Fitting a Minibinder to the Helices of a Rubrerythrin Domain

How does a small protein grip a helical surface where oily side chains lie among charged ones? Burying leucine or valine is generally rewarding, while burying a charge without a partner is costly. That is the problem posed by this site on a rubrerythrin diiron-binding domain-containing protein from Thermoprotei.

The target sequence: MGVNIQELRELIGKALEVEEKAVDSYLHAIRILKLQGIETEDLERIVKKVAIETLIHRELMKGVLKAYEEAVKKESEVSREIEELQPSARERAIIVKLLREHIVIESEMIDVYRRIAQEVPYFVLKELAEALAKNEERHHELLSQLVRKYEET

The starting binder, 68 residues with two helices: SREGDAMTDEQFDARESELESVLEELELYERGERGSADPVIVSFALIAVRAARRDLAEVRRALRRARR

Structure prediction before any mutation:
Amino acid sequence: MGVNIQELRELIGKALEVEEKAVDSYLHAIRILKLQGIETEDLERIVKKVAIETLIHRELMKGVLKAYEEAVKKESEVSREIEELQPSARERAIIVKLLREHIVIESEMIDVYRRIAQEVPYFVLKELAEALAKNEERHHELLSQLVRKYEET
Amino acid sequence: SREGDAMTDEQFDARESELESVLEELELYERGERGSADPVIVSFALIAVRAARRDLAEVRRALRRARR
């Protein structure tokens, strides 16, 4: 595996921890200001938004890391099964056709994510949709490379 | 904090420094300077950290306004 997933997981965990501790500090700050008789309505509105975004970050990263781990496990199993198979020229042609169909779907998904990014009202979700579009672009490139590789052999 | 003060400038600076350090490390992964990493994972992490930095600045400003 070319990815140092454990080191990256620890770094992401640190970022989430910093962010979550910050939210706790913001909530504490609001409590202190209220005890001092200071009006905090605007600050409360902002901190509520930040707390929600922080929860979204935690859940998204948890899901992404879990999905990645499962995908890598599945990919390794599939690669070994394919390596043990000796596909005929006809079977390779079918595989290329299926891959080309997926490349079209990947291109359509890129457009969908970019449209979502333009339409959603929350900044964090706009950034997420843009990141998902970049992810589909990466998948599109990888599939295109694989198709070229199969056609060359 | 100072005598029960809600987050001091020093505390905000410390949080900013922690986030900047993480951001710099994630950017090394993005540039390929720290080994190979899945660009999707790195992208989502960068989104979260950049949002956290922006939120920190926004809260800092709102806190200053409330104290005034």

All structures and binding effects here are computed, with nothing measured at the bench. Each variant is made from the incumbent, the best design so far, and compared with it. Residues belong to the binder unless assigned to the target.

Problem: L19, in the first helix, rests against the target's V18, and A62, in the second, grazes the target's L43 and I46. Suppose L19G/A62W were introduced. What would happen to binding?

Solution: It would probably weaken greatly, and the model cannot place the variant reliably. Glycine may destabilise the helix, or tryptophan may be too large for its site.

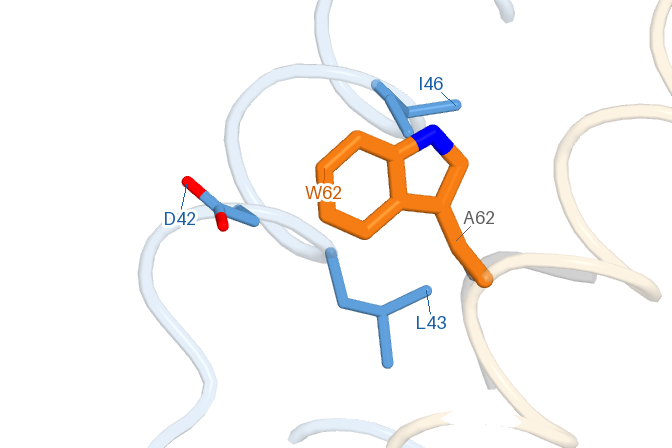
A62W, overlaid on the earlier pose near the target's D42, L43 and I46, with the old side chain gray, the new one orange and target residues blue. These views use one predicted model apiece and draw its polar contacts as dashes; the text follows the consensus of the predictions, so the two can differ.

Problem: R15 touches the target's K21 and A22 and hydrogen-bonds to its S25, while E18 meets its V18. In the model, does R15L/E18I tighten or loosen the complex?

Solution: Neither, to any clear degree. L15 covers the target's V18 and A22, and I18 its K14 and V18. Nonpolar contact may offset the lost hydrogen bond.

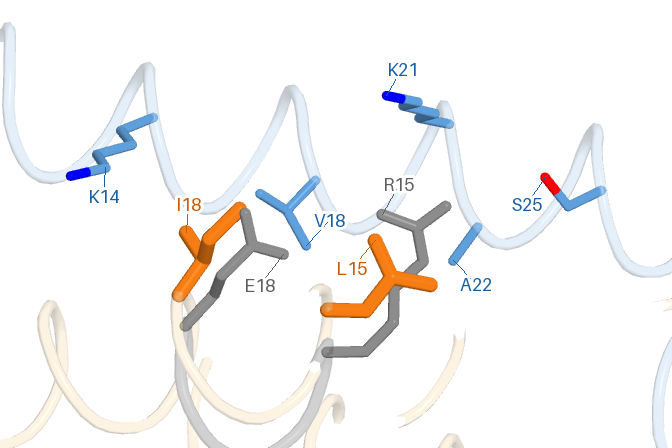
R15L/E18I beside the target's K14, V18, K21, A22 and S25.

Problem: A45 contacts the target's I12, R54 its F123, L56 its Y26, and V59 its Y26 and V47. What is the expected affinity change for A45E/R54W/L56F/V59T?

Solution: A large decrease, with no dependable pose. Putting charged glutamate and polar threonine against hydrophobic neighbours is a plausible cause, though the bulky aromatics could contribute.

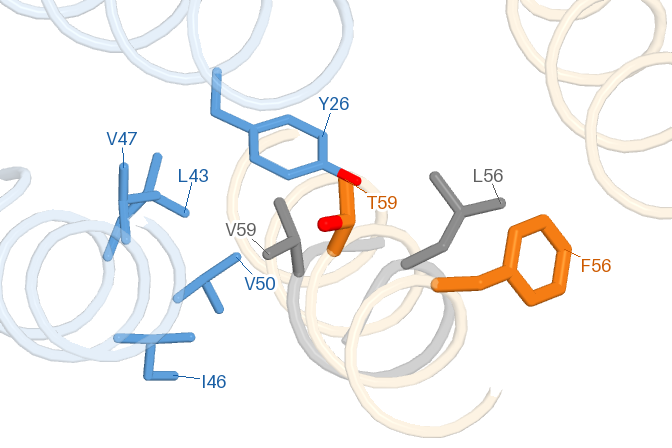
V59T and L56F, overlaid on the earlier pose near the target's Y26, V47 and V50.

Problem: A6 touches the target's A29 and L33, E18 its V18 and A52 its E19, while S36 skims its V3. Could you tell me whether A6V/E18K/S36D/A52S loses or gains affinity?

Solution: It is predicted to lose affinity. V6 meets the target's A29 and I32, K18 stays by its V18, D36 brushes its N4, and S52 hydrogen-bonds to its E19. The target's L33 loses both position 6 and L63 as partners, a cost the new bond may not repay.

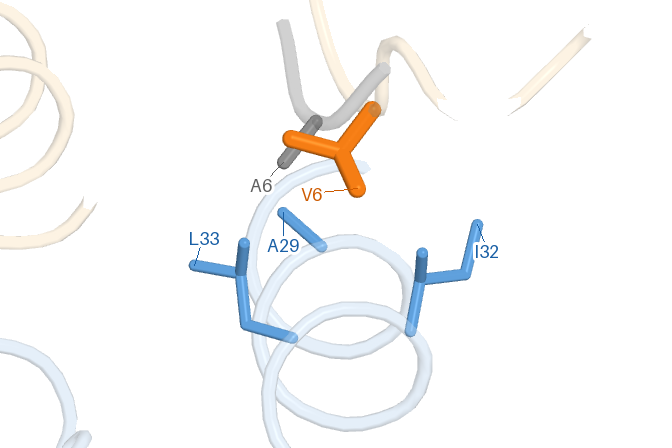
A6V near the target's A29, I32 and L33.

Problem: A6 and L63 both contact the target's L33, L26 its L11, and A52 its E19. Should A6E/L26M/A52K/L63I be avoided?

Solution: Yes, predicted binding drops sharply. E6 disengages, while M26 adds the target's I12 and I63 its L43. K52 reaches the target's H57 and hydrogen-bonds to its T54, but I41, F44 and A45 all lose hydrophobic contacts. The long lysine may prop the surfaces apart.

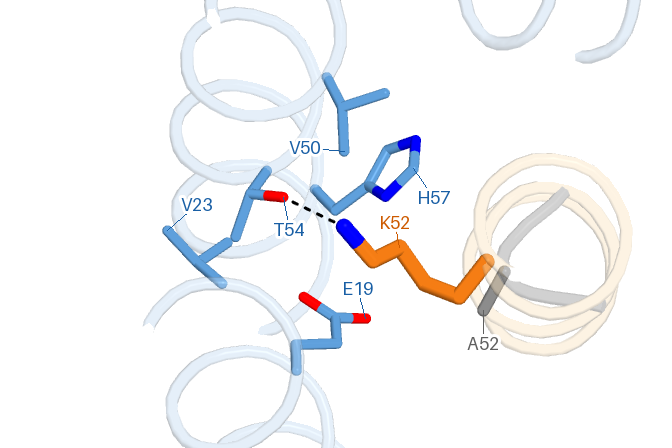
A52K among the target's E19, T54 and H57.

Problem: A48 lies against the target's H57, and A51 just reaches its H57 and V124. Characterise the effect of A48I/A51S on binding.

Solution: Favourable: predicted binding improves, and this variant becomes the incumbent. I48 spans the target's H57, L60 and M61, while S51 hydrogen-bonds to that histidine and touches the target's V124. The pair seems to fill spare room and satisfy a polar group, though their shares cannot be separated.

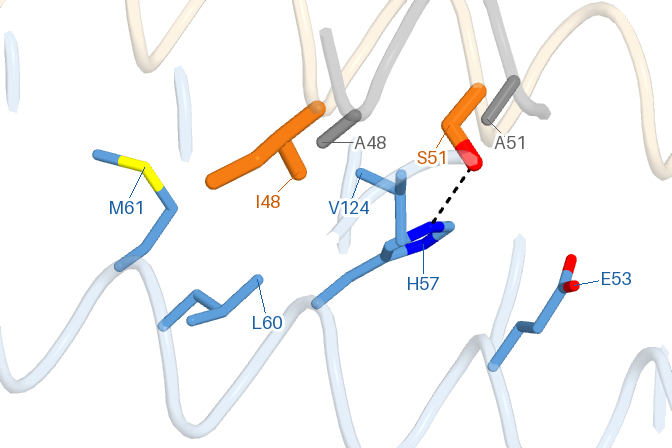
A48I/A51S with the target's H57, L60, M61 and V124.

Problem: L19 now contacts the target's A15 and V18. D55 touches the target's V50, close to the like charges of its E19 and E53. Suppose L19F/D55P were introduced. How would binding respond?

Solution: It would probably weaken. F19 trades the target's A15 for E19, P55 remains by its V50, and R15 loses its hydrogen bond. Proline removes the repulsion but tends to distort a helix, which may cost more.

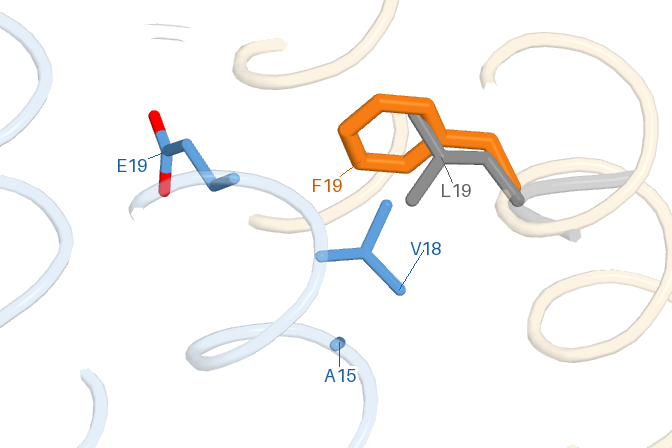
L19F beside the target's A15, V18 and E19.

Problem: A45 touches the target's I12, and L63 now sits against its L43. Does A45V/L63K tighten or loosen the modelled complex?

Solution: It loosens it. V45 adds the target's M61, but K63 only skims its A29 and L43, and the first helix loses contacts. Replacing leucine with a charge beside a nonpolar patch may be responsible.

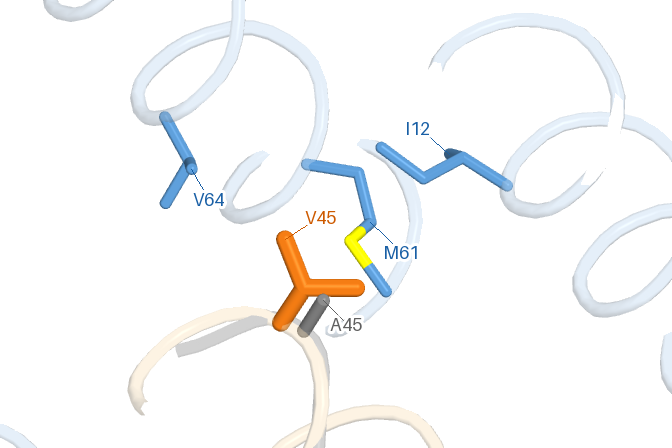
A45V near the target's I12, M61 and V64.

Problem: R15 contacts the target's V18, A22 and S25, A45 its I12, I47 its E127 and L128, and V49 its A15. What affinity change is expected for R15L/A45L/I47A/V49I?

Solution: None to speak of. L15 gives up the hydrogen bond, L45 adds the target's V64, A47 keeps only its E127, and I49 switches to its M61. Gains and losses may cancel. Since leucine fits at 45, size alone is unlikely to explain the previous result.

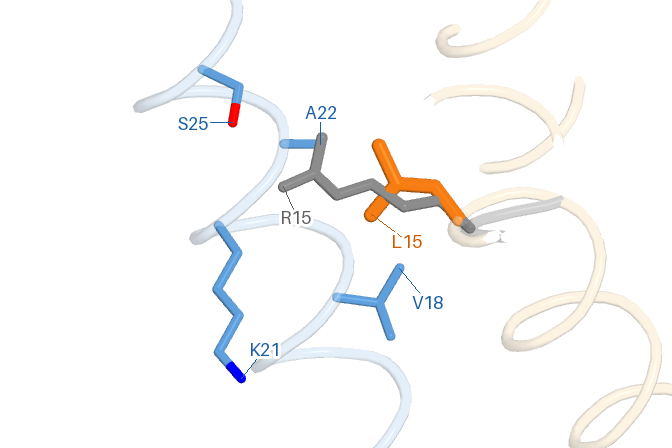
R15L with the target's V18, K21, A22 and S25.

Problem: I47 touches the target's E127 and L128, I48 its H57, L60 and M61, and A62 its L43 and I46. E58 lies against the target's I46 and forms a salt bridge with its K49. Would you kindly say whether I47V/I48F/E58K/A62Q loses or gains affinity?

Solution: It loses a great deal in the prediction. V47 keeps only the target's E127, and Q62 adds its D42. F48 turns toward the target's A15, L16 and E19, S51 loses its hydrogen bond, and K58 makes no lasting contact. An oversized ring and a reversed charge are both plausible causes.

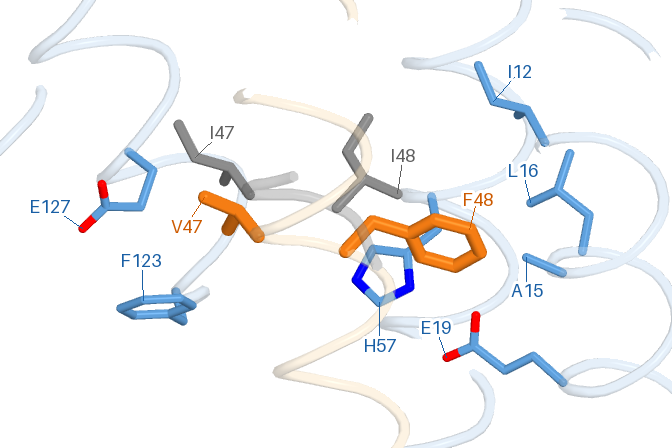
I48F and I47V among the target's A15, L16, E19, H57 and E127.

Problem: V22 contacts the target's L11 and A15, and L63 its L43. Should V22I/L63Y be avoided?

Solution: Not necessarily; it is predicted to be neutral. I22 adds the target's K14, and Y63 its L33. Both sites apparently have room for more bulk without rewarding it.

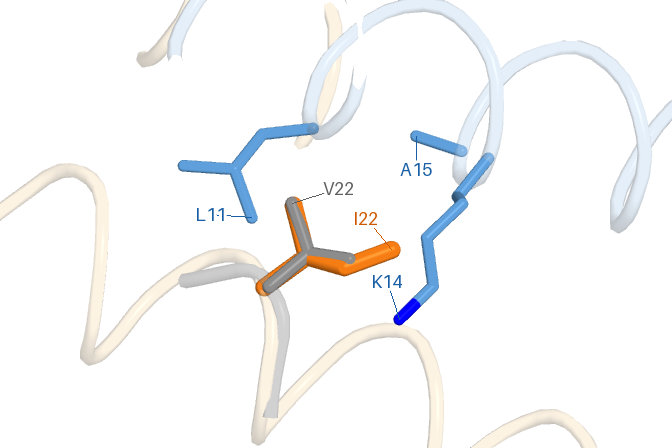
V22I beside the target's L11, K14 and A15.

Problem: V22 sits by the target's L11 and A15, and V40 by its N135. How would you characterise V22I/V40P?

Solution: Neutral: modelled binding is essentially unaltered. I22 again reaches the target's K14, and P40 keeps its N135. Proline is probably tolerated because position 40 lies near the start of its helix.

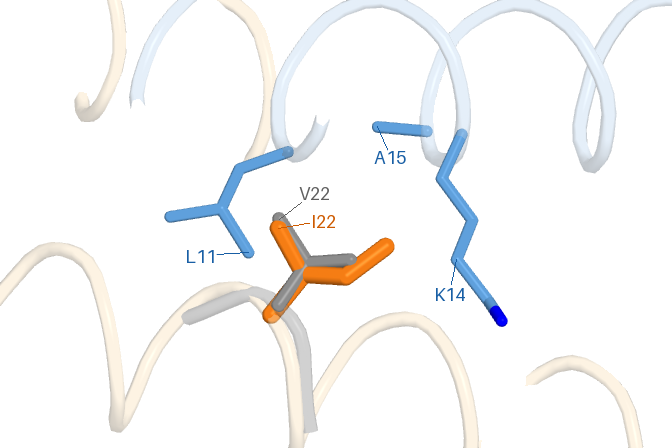
V22I with the target's L11, K14 and A15.

Problem: In the loop, S36 hydrogen-bonds to the backbone of the target's M1. R54 touches the target's F123 and pairs with its E127. Suppose S36T/R54T were introduced. What would binding do?

Solution: Probably very little. T36 makes a backbone hydrogen bond with the target's N4, and T54 lets go of the target. The lost salt bridge may be worth little, as is common where water can reach.

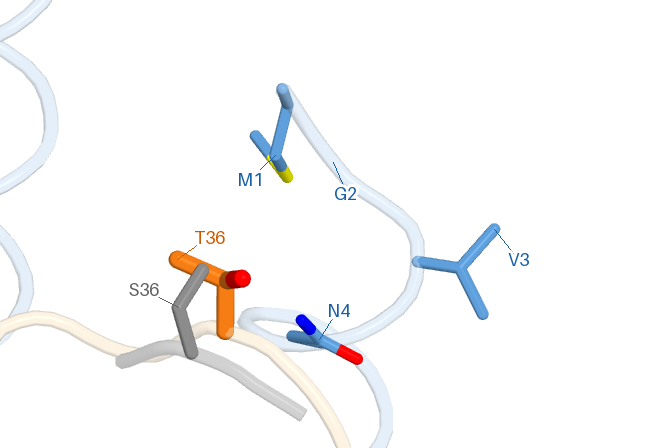
S36T near the target's M1, G2, V3 and N4.

Problem: Q11 has no stable partner. D38 touches the target's Y68, F44 its V64, L128, A131 and L132, and L63 its L43. In the model, does Q11W/D38P/F44A/L63Y tighten or loosen the complex?

Solution: It tightens it, and this variant becomes the incumbent. W11 covers the target's A22, S25 and Y26, P38 stays with its Y68, A44 keeps only its V64, and Y63 adds its L33. I41 regains the target's L8 and L65, so removing the phenylalanine or the aspartate may let this end settle better. No mutation can be credited alone.

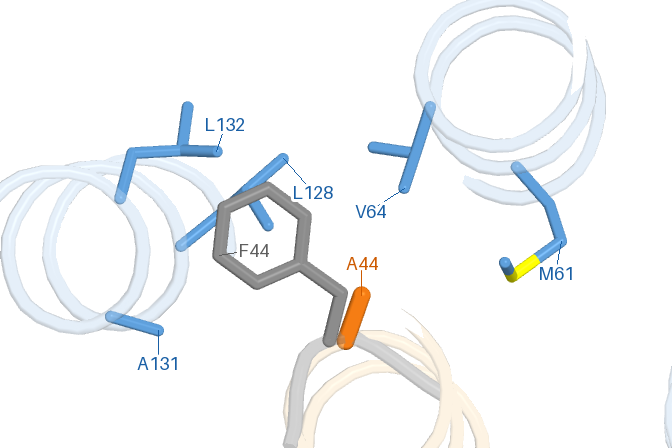
F44A with the target's V64, L128, A131 and L132.

Problem: I48 contacts the target's H57 and M61, and L56 grazes its Y26. What is the expected affinity change for I48K/L56Y?

Solution: A large decrease, although K48 forms a salt bridge with the target's E19 and Y56 rests against its Y26. The lysine also lies among the target's L16, H57 and M61, where burying its charge may cost more than the bridge returns. Tyrosine could add crowding.

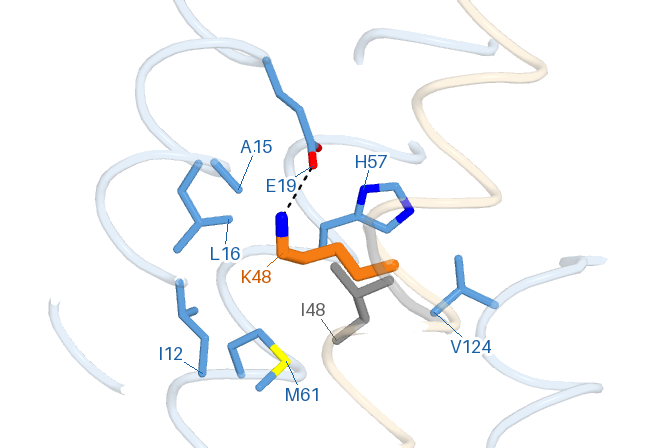
I48K among the target's L16, E19, H57 and M61.

Problem: L26 only brushes the target's L8 and L11, and L56 its Y26. I'd be grateful to know whether L26G/L56A loses or gains affinity.

Solution: It loses heavily in the model, and the pose shifts. G26 is out of contact, A56 still brushes the target's Y26, and W11 slides toward its A15 and V18. Such light original contacts explain little, so the leucines may instead support the binder's own fold.

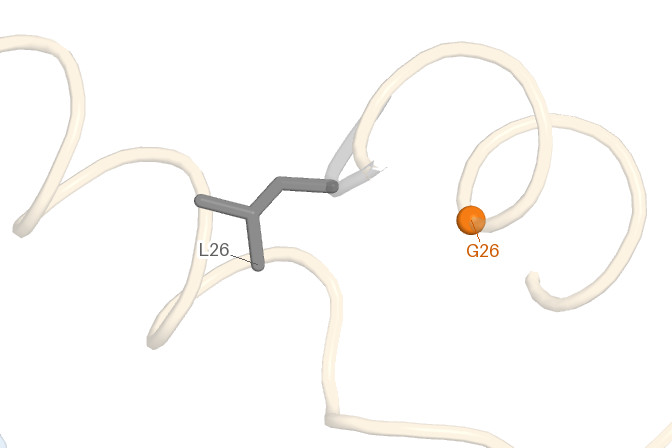
L26G, with the old binder overlaid on the new pose and no target residue near enough to draw.

Problem: W11 covers the target's A22, S25 and Y26. Y29 touches the target's L8 and L11 and hydrogen-bonds to its E7. Should W11D/Y29R be avoided?

Solution: Not necessarily, as predicted binding holds about level. D11 leaves the interface, and R29 forms a salt bridge with the target's E7. F12 moves onto the target's Y26 and R15 onto its A22, perhaps standing in for the tryptophan.

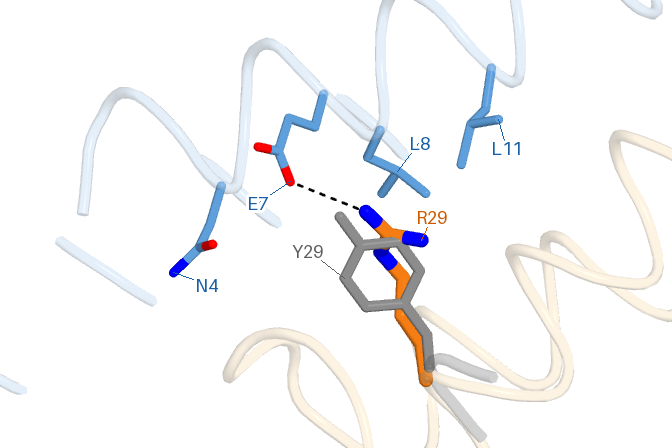
Y29R near the target's E7, L8 and L11.

Problem: W11 contacts the target's A22, S25 and Y26, E18 its V18 and A45 its I12, while L56 skims its Y26. Characterise the effect of W11E/E18L/A45I/L56I.

Solution: Neutral in the prediction. E11 disengages, L18 adds the target's K14, and I56 grazes its V18 and Y26. I45 nestles among the target's L8, I12, M61 and V64, but V22 and I41 shed contacts, suggesting an even trade. F12 and R15 again fill in for W11.

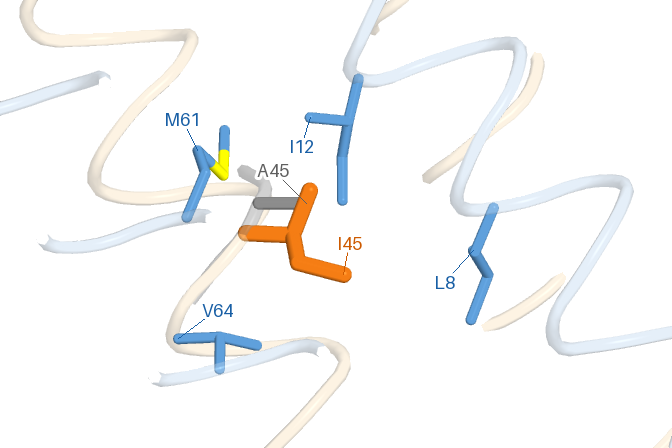
A45I among the target's L8, I12, M61 and V64.

Problem: Y29 engages the target's E7, L8 and L11, and A44 its V64. Suppose Y29P/A44L were introduced. What would happen to binding?

Solution: Probably little change. P29 only skims the target's M1, L44 adds its L128, and I41 loses much of its packing. New loop hydrogen bonds, from G35 to the target's Y68 and from A37 to its V3, may compensate.

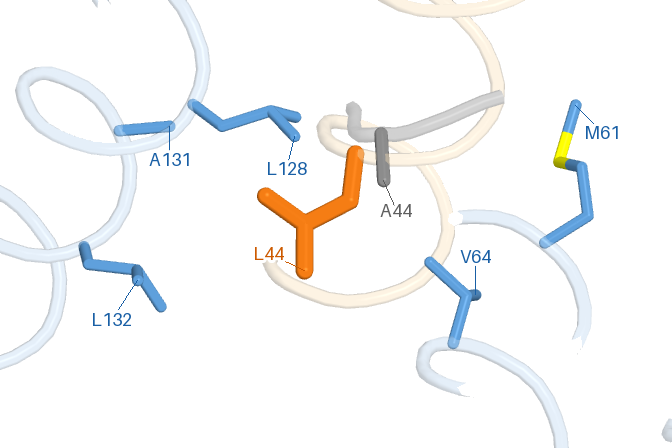
A44L with the target's V64, L128, A131 and L132.

The best design overall carries Q11W/D38P/F44A/A48I/A51S/L63Y. It is predicted to bind far better than the start, with a confidently modelled interface.

Its sequence: SREGDAMTDEWFDARESELESVLEELELYERGERGSAPPVIVSAALIIVRSARRDLAEVRRAYRRARR

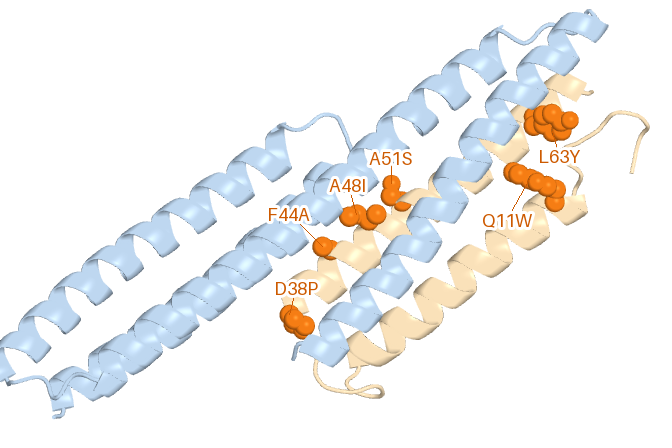
The final complex, with the target pale blue, the binder pale orange and side chains changed from the start as orange spheres.

What does this target want? The predictions favor a largely hydrophobic face: L19 and V22 along the target's L11, A15 and V18, I41 among its L8, V64, L65 and Y68, and V59 against its Y26, V47 and V50. At the centre they favor a branched aliphatic residue at 48, against the target's H57 and M61, beside a small hydrogen-bonding residue at 51. Position 52 fares best as alanine, and 63 suits leucine or tyrosine near the target's L43. The best design also pairs E58 with the target's K49 and has proline at 38. Alanine or leucine serves at 44, position 45 accepts larger aliphatics, and 11, 15, 29 and 54 appear forgiving.

With the caution that mutations were tested in groups, the predictions argue against charges at 45, 48, 52 and 63, phenylalanine at 48, aromatics at 56, proline in mid-helix, and cutting the leucines at 19, 26 and 56 down to glycine or alanine. They favor a snug fit over an extra polar bond that disturbs it.